# Tuning a minibinder against a DUF3870 protein

Our target was a DUF3870 domain-containing protein from Pseudonocardiaceae, with this sequence: MDARKHMIVVGYAKVPAQSTTHATREFFSISLLVEPPDSRVLAVDSTAATAMAREWLSSLLVGADLTADDAPYLAAVDRNYVGTAAGSIKQAIRDAWRRFPAG

Our starting point was a 71-residue minibinder: SQAELERRFWEAEQRFAFLKMLGSRDRGAYEEVYRELTSVAEDAEREGVTDEQFLDRLEMATAMVQEQLNQ

This is the structural model for those sequences.
């Protein structure tokens, strides 16, 4: 990766505290590598807890066009990701799409 | 200005993201990112920045760098 050629778009998710005795926050991010002027995702990194989840997110998002609608990817998470992190994943995807400069 | 703080945040964020994607184990590099993110947060407070979206992202990025350092 070359910082002169590549850009990483980072999307974040912030979740409420889950502990009844101590407030803690779970944070989640995805990082989407692009090579402008191309808007298609070349690589994905994330803070998902398992390698399987990280690989699943990569397979979902590699090739995605950040100038197109994120709805198909949000729907895929709803349909195919069974787990408590699904909301955080969707929030992070929406955040990354929103931050992409083309808009 | 908030624009300058946003630029500094973006640059630090880029450094962290690239380090992570490369699988870097260079603790010093992550520490430098942590120091810069903390400095941006301090400057944002001093300047009275109220942009909740910016402040939330800065908080989350800082926490994630700290988590990396705790590994």

The site lay mostly across the target's strands, from M7 and I8 through V10 and Y12 to F27, F28 and S29. Beside them, a target helix presented the charged residues D95, R98 and R99. The binder's first helix covered the region around target I8 and the N-terminus, its third helix lay over target Y12 and F27, and both touched Y12.

Every structure and outcome here came from computation, and none was measured. In each round, a script made one substitution in the best design so far, and the variant was compared with that design.

## Round 1: F9A

F9A, in the binder's first helix, was predicted to be strongly deleterious. The phenylalanine had only grazed target Y12 and R99, yet with alanine there was no reliable model of the complex. Such light contacts hardly explained the loss, though the ring may have supported the binder's own fold. We kept F9.

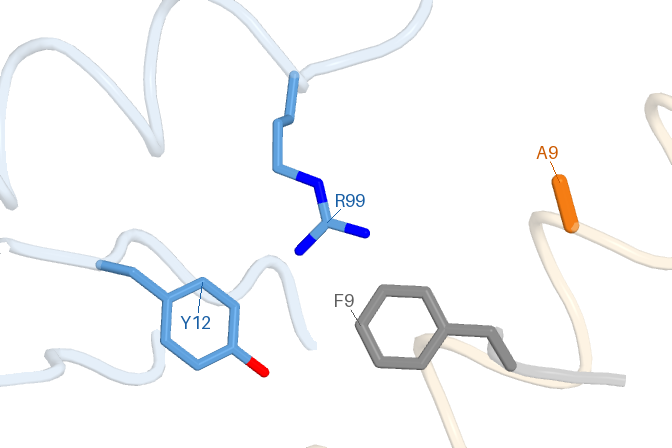
F9A overlaid on the earlier design's pose, with the old side chain in gray, the new one in orange, and target Y12 and R99 in blue. Only one of the repeated predictions is pictured each time, with dashes for its possible hydrogen bonds; the description keeps to bonds found in a majority of the models.

## Round 2: M21Y

Further along that helix, M21Y was predicted to be neutral. Methionine had spread across target M1, I8, S31, L33, V44 and D45, whereas tyrosine packed only against L33. Elsewhere, binder D56 gained packing against target K14. The broad footprint of M21 was apparently dispensable, but with nothing gained overall, methionine stayed.

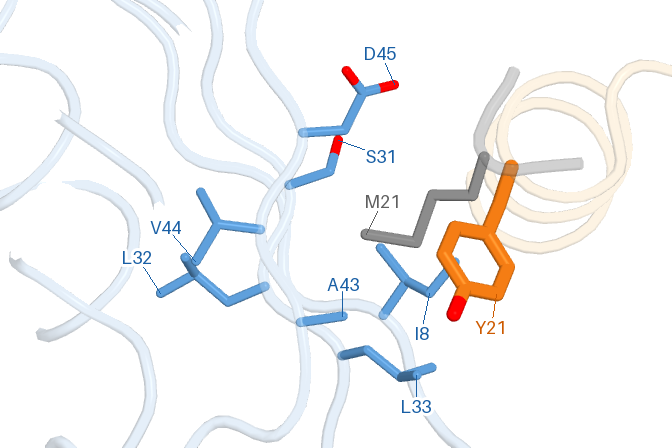
M21Y among target I8, S31, L33, V44 and D45.

## Round 3: F18D

The first-helix substitution F18D ranked far lower. Phenylalanine had nestled among target M1, A3, H6, I8 and L33, and the aspartate variant could not be placed with confidence. A short, charged side chain was probably a poor match for this largely nonpolar patch, since burying a carboxylate means stripping away its water.

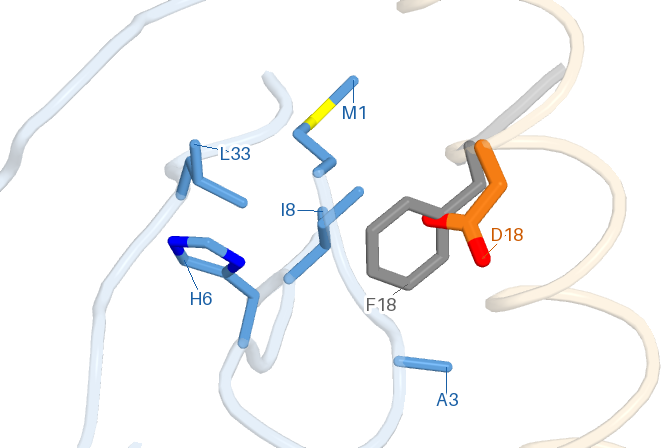
F18D overlaid on the earlier design's pose, near target M1, A3, H6, I8 and L33.

## Round 4: R57S

In the third helix, R57S was predicted to destabilize the complex severely. Arginine had packed against target Y12 and R99 and formed a salt bridge with D95, although its charge sat close to the positive R98 and R99. Serine gave no dependable binding mode. It removed the like charge, but was presumably too short to replace the useful contacts.

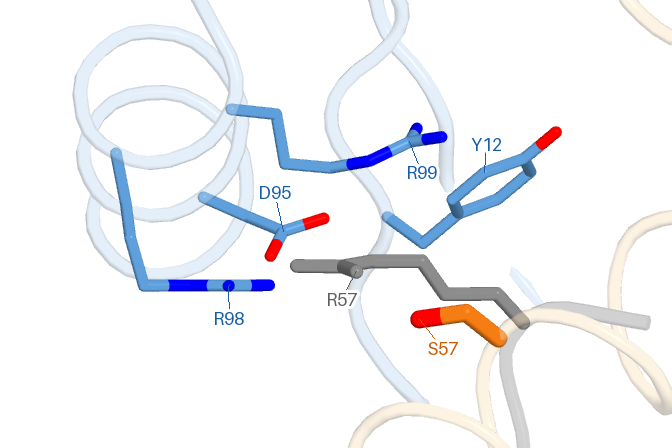
R57S beside target Y12, D95, R98 and R99.

## Round 5: F9Y

F9Y underperformed in silico. Like phenylalanine, tyrosine only brushed target Y12 and R99, but binder A61 and M64 both lost their packing against Y12. The added hydroxyl may have nudged the way the third helix settled on the target, so the design stayed as it was.

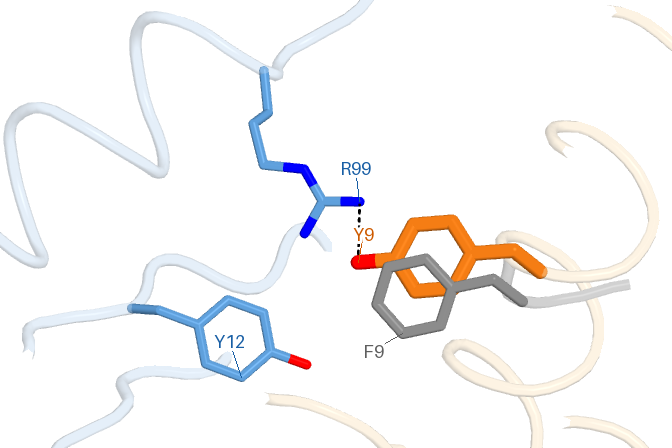
F9Y near target Y12 and R99.

## Round 6: R57N

R57N ranked lower than the best design so far. Asparagine still packed on target Y12 and made a hydrogen bond to D95, but the salt bridge and the packing on R99 were gone. Binder W10 picked up target V9, while binder E13 lost V10. The amide seemed to cover only part of arginine's job.

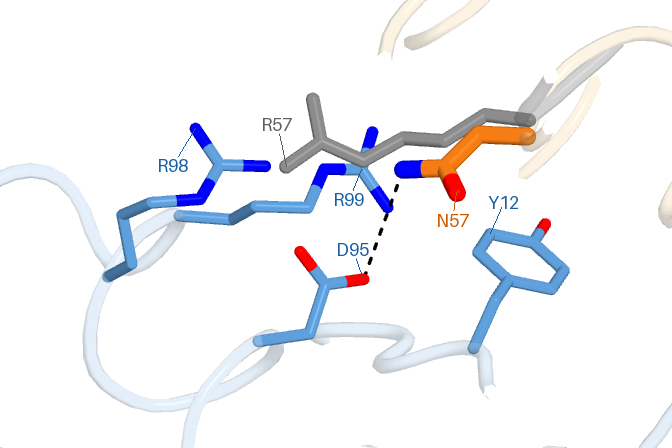
R57N with target Y12, D95, R98 and R99.

## Round 7: R57Y

R57Y was predicted to be beneficial and became the best design so far. Tyrosine packed against target Y12, D95 and R99 and formed hydrogen bonds with D95 and R98, although binder A61 lost its packing on Y12. The likely advantage was a side chain that kept arginine's bulk and a polar link to D95 without bringing positive charge near the target's arginines.

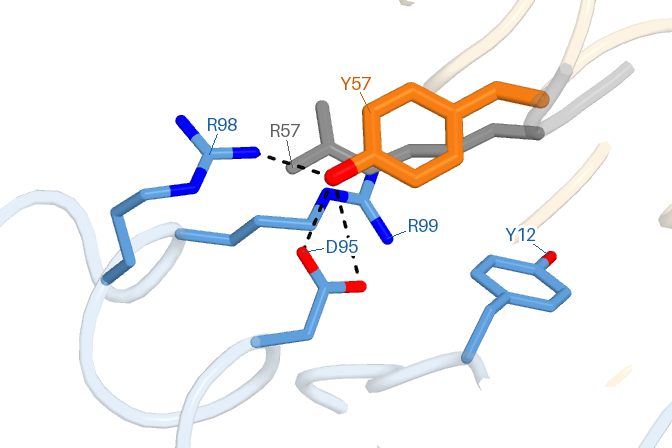
R57Y amid target Y12, D95, R98 and R99.

## Round 8: F9Y

With Y57 now in place, F9Y was again predicted to be deleterious. This time the tyrosine made a hydrogen bond to target R99, which phenylalanine had merely skimmed, but binder M64 lost its packing on target F28. Both attempts thus cost third-helix contacts, suggesting an indirect effect that a new hydrogen bond could not repay.

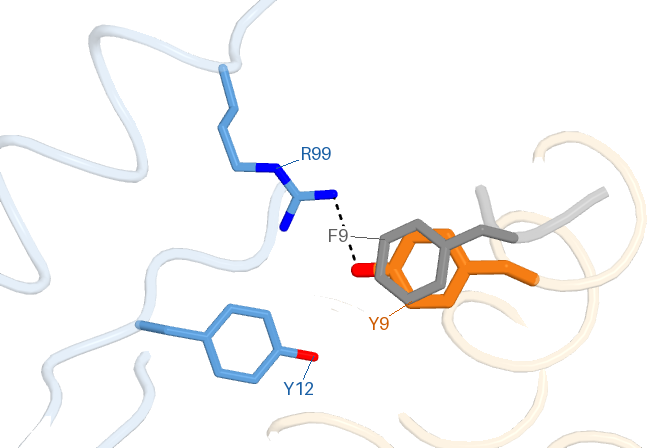
F9Y alongside target Y12 and R99.

## Round 9: Y57F

Y57F underperformed badly in silico. Tyrosine had combined packing with hydrogen bonds to target D95 and R98, and with phenylalanine the placement of the binder became uncertain. Since the two residues differ only by a hydroxyl, this pointed to that group as important: a ring alone appeared insufficient among these charged neighbors. Y57 remained.

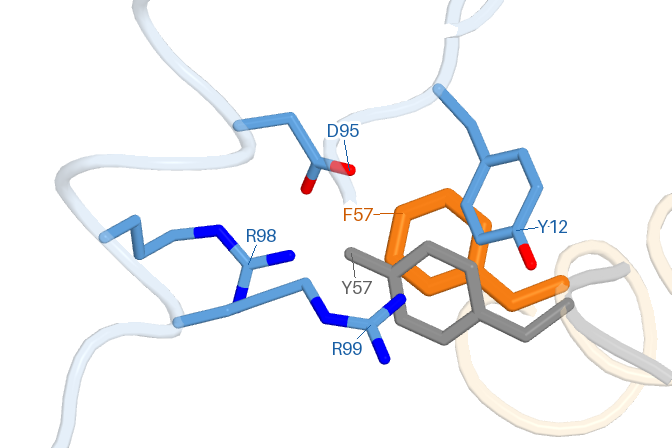
Y57F next to target Y12, D95, R98 and R99.

## Round 10: M64F

M64F, in the third helix, was predicted to stabilize the complex, and we carried it forward together with Y57. Methionine had lain against target Y12, F27, F28 and S29. Phenylalanine kept all of these and also reached T47. A broad, rigid ring plausibly filled this aromatic-rich surface better than a flexible chain.

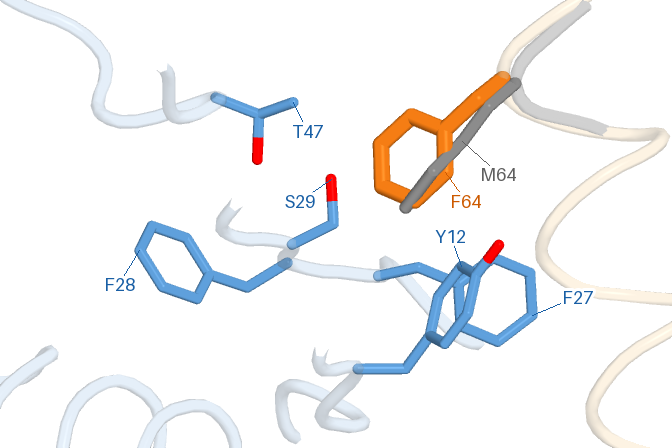
M64F against target Y12, F27, F28, S29 and T47.

## Round 11: E13Q

Back in the first helix, E13Q ranked far below the best design so far. Glutamate had packed on target V10 and Y12, hydrogen-bonded to Y12 and formed a salt bridge with R99. Glutamine yielded no trustworthy arrangement of the two proteins. As it has nearly the same shape, the missing negative charge was the likeliest cause.

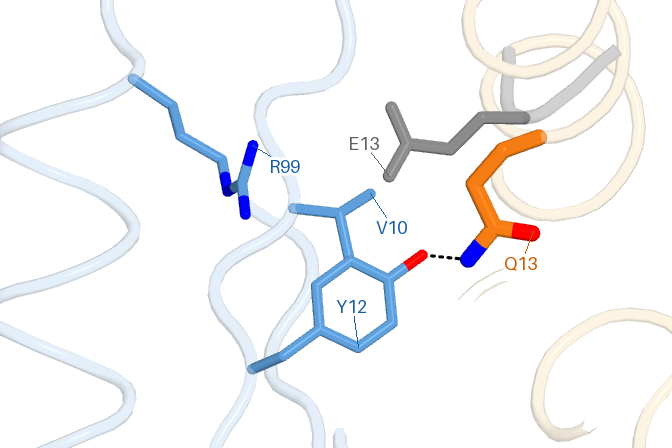
E13Q near target V10, Y12 and R99.

## Round 12: Y57E

Y57E was predicted to be highly deleterious. In the design carrying F64, tyrosine packed on target Y12, D95 and R99 and hydrogen-bonded to D95. Glutamate left the complex without a convincing model. The nearby target arginines might seem to invite an acid, but this one gave up the ring and probably faced repulsion from D95.

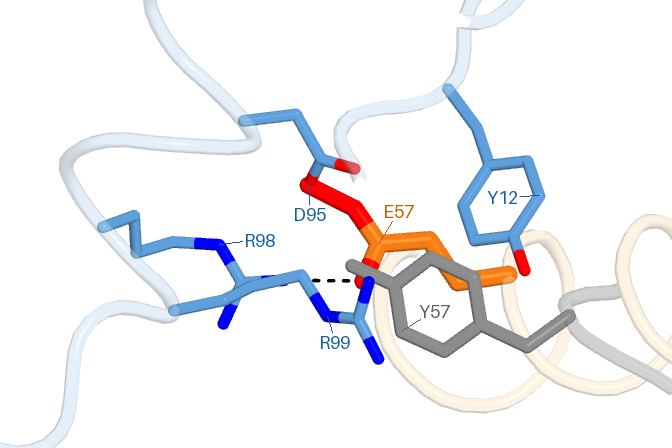
Y57E with target Y12, D95, R98 and R99.

## Round 13: A63N

For A63N, in the third helix, the prediction was essentially unchanged. Alanine had packed against target F27, and asparagine did the same without finding a new partner. The position seemed to have room for a somewhat larger, polar residue, but we retained alanine.

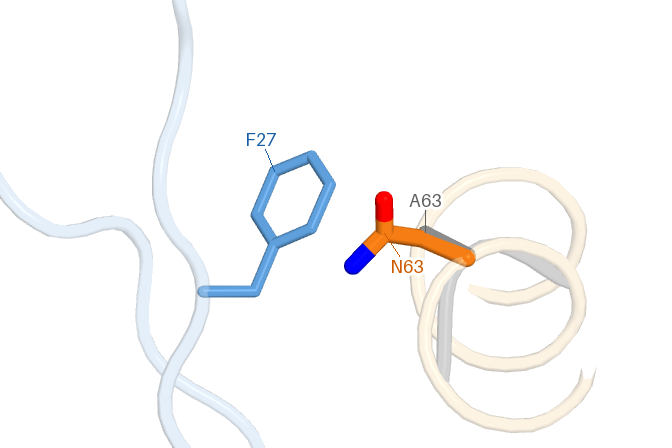
A63N beside target F27.

## Round 14: D56W

D56W was predicted to destabilize the complex greatly. This third-helix aspartate had formed a salt bridge with target K14, and tryptophan replaced it with packing on Y12, A13 and K14. Touching more of the target did not help. The charge pair may have been worth more, or the bulky ring may have fitted awkwardly.

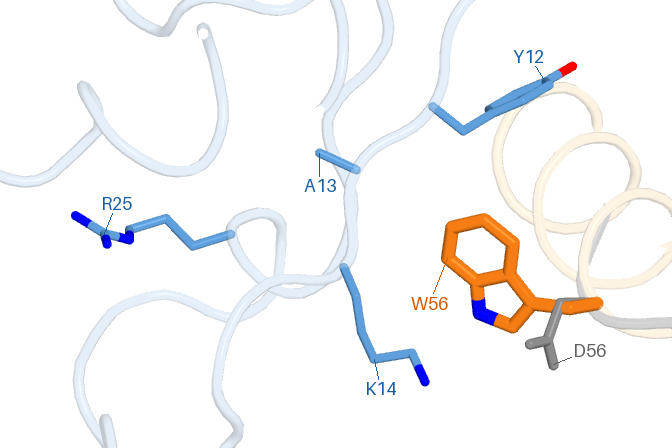
D56W near target Y12, A13, K14 and R25.

## Round 15: A61E

A61E ranked much lower. Alanine, in the third helix, had been only in glancing contact with target Y12. Glutamate formed a salt bridge with target K90, but with the binder docked differently. A longer, charged side chain perhaps could not fit the original arrangement, so the new salt bridge was no simple addition to the interface.

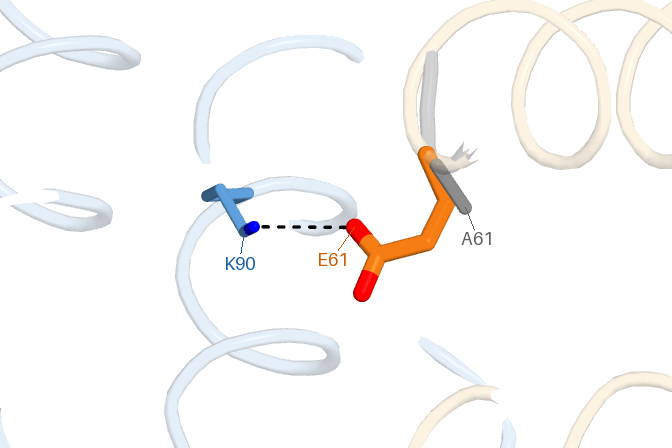
A61E and target K90, with the earlier binder superimposed on the variant's pose.

## Round 16: E6D

Early in the first helix, E6D was predicted to be neutral. Neither glutamate nor aspartate made a lasting contact with the target. Shortening a side chain away from the interface while preserving its charge apparently mattered little, and we kept E6.

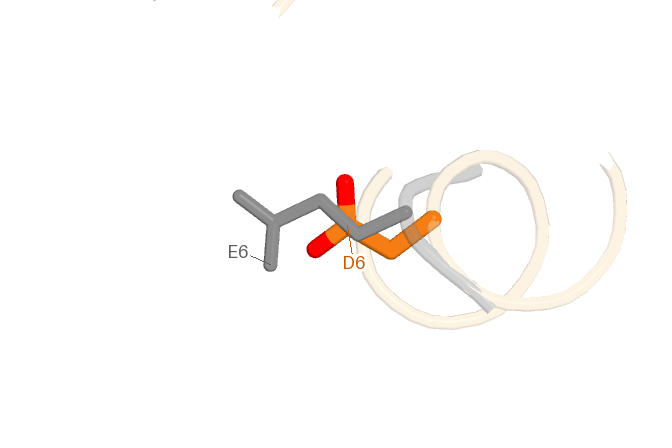
E6D on the binder, with no target residue close enough to be drawn.

## Round 17: Q14E

Q14E underperformed by a wide margin in silico. This first-helix glutamine had packed on target I8 and hydrogen-bonded to its backbone, and the glutamate variant had no well-supported docking position. An amide can donate a hydrogen bond to a backbone carbonyl, whereas a carboxylate cannot. That difference, or the cost of burying a charge, could account for the result.

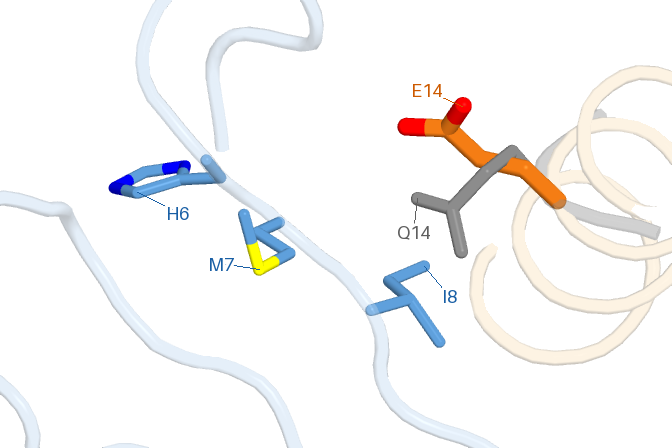
Q14E beside target H6, M7 and I8.

## Round 18: M60Q

In the third helix, M60Q was predicted to be strongly deleterious. Methionine had packed against target Y12, K14 and F27. Glutamine kept Y12 and F27 but lost K14, while binder M21 gained contact with target V44. These modest shifts explained little, but a polar amide likely suited the space between aromatic rings less well than methionine did.

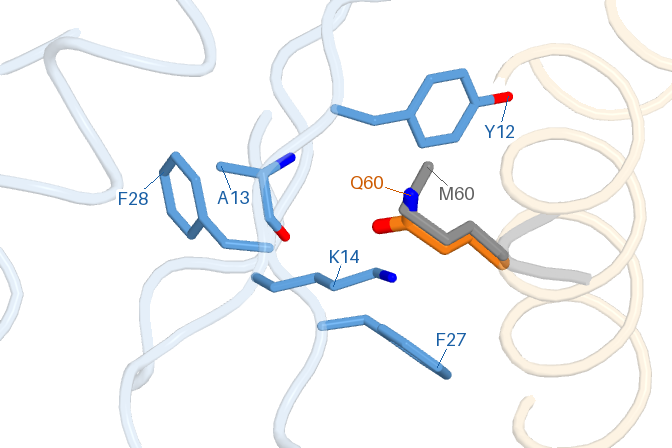
M60Q among target Y12, A13, K14, F27 and F28.

## Round 19: Y57D

Y57D ranked far lower, and tyrosine stayed. In place of packing on target Y12, D95 and R99 and a hydrogen bond to D95, aspartate gave no credible model of binding. It fared much worse than the similarly sized asparagine had, though on a different background, which was consistent with an acid being unwelcome near target D95.

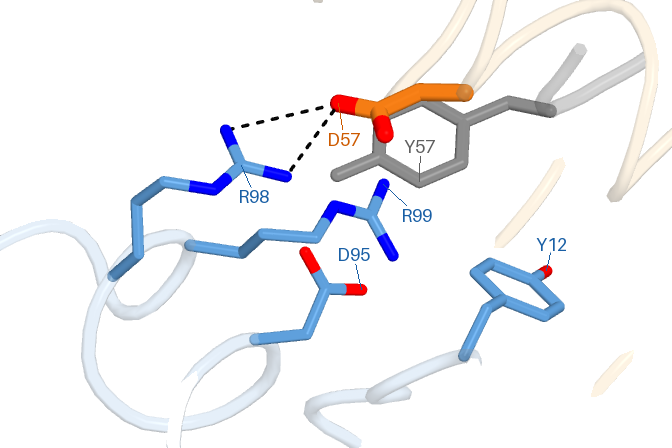
Y57D near target Y12, D95, R98 and R99.

## The resulting design

The best design overall carried R57Y and M64F: SQAELERRFWEAEQRFAFLKMLGSRDRGAYEEVYRELTSVAEDAEREGVTDEQFLDYLEMATAFVQEQLNQ

It ranked far higher than the starting design, and its interface was predicted with confidence. Both substitutions lay in the third helix and packed against target Y12, with binder Y57 extending toward the charged helix and binder F64 across the strands.

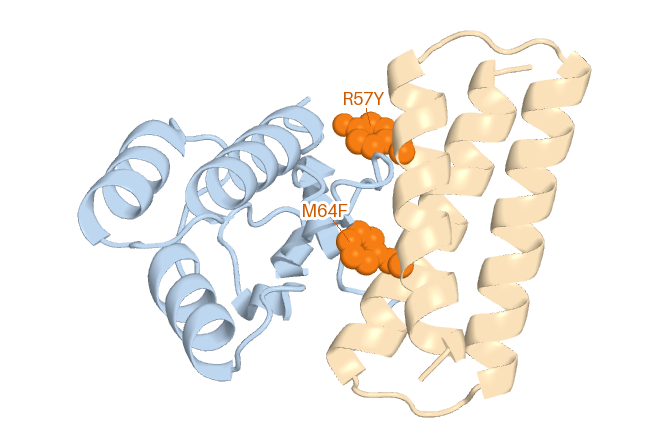
The whole final complex, with the target in pale blue, the binder in pale orange, and the side chains that differ from the start as orange spheres.

## What this target wants from a binder

Around target Y12 and F27, the predictions favor nonpolar packing, with methionine at binder position 60 and phenylalanine at 64. At binder position 57, they favor a large side chain with a hydrogen-bond donor for target D95. Tyrosine did best and arginine was workable, while smaller polar residues, acids and phenylalanine all ranked below the residue they replaced.

The favored polar contacts are specific: binder E13 pairs with target R99, binder D56 with target K14, and the neutral amide of binder Q14 with the backbone of target I8. Near the target's N-terminus, the predictions favor the hydrophobic ring of binder F18. They also favor keeping binder F9 and the small A61, although both touch the target only lightly. Binder positions 6, 21 and 63 each tolerated the one alternative tried.

The changes to avoid, according to these predictions, are acids at binder positions 14, 18, 57 and 61, loss of the charge at 13, a bulky ring in place of the acid at 56, and a polar amide at 60. A new hydrogen bond or salt bridge is no guarantee of better predicted binding when the surrounding packing suffers.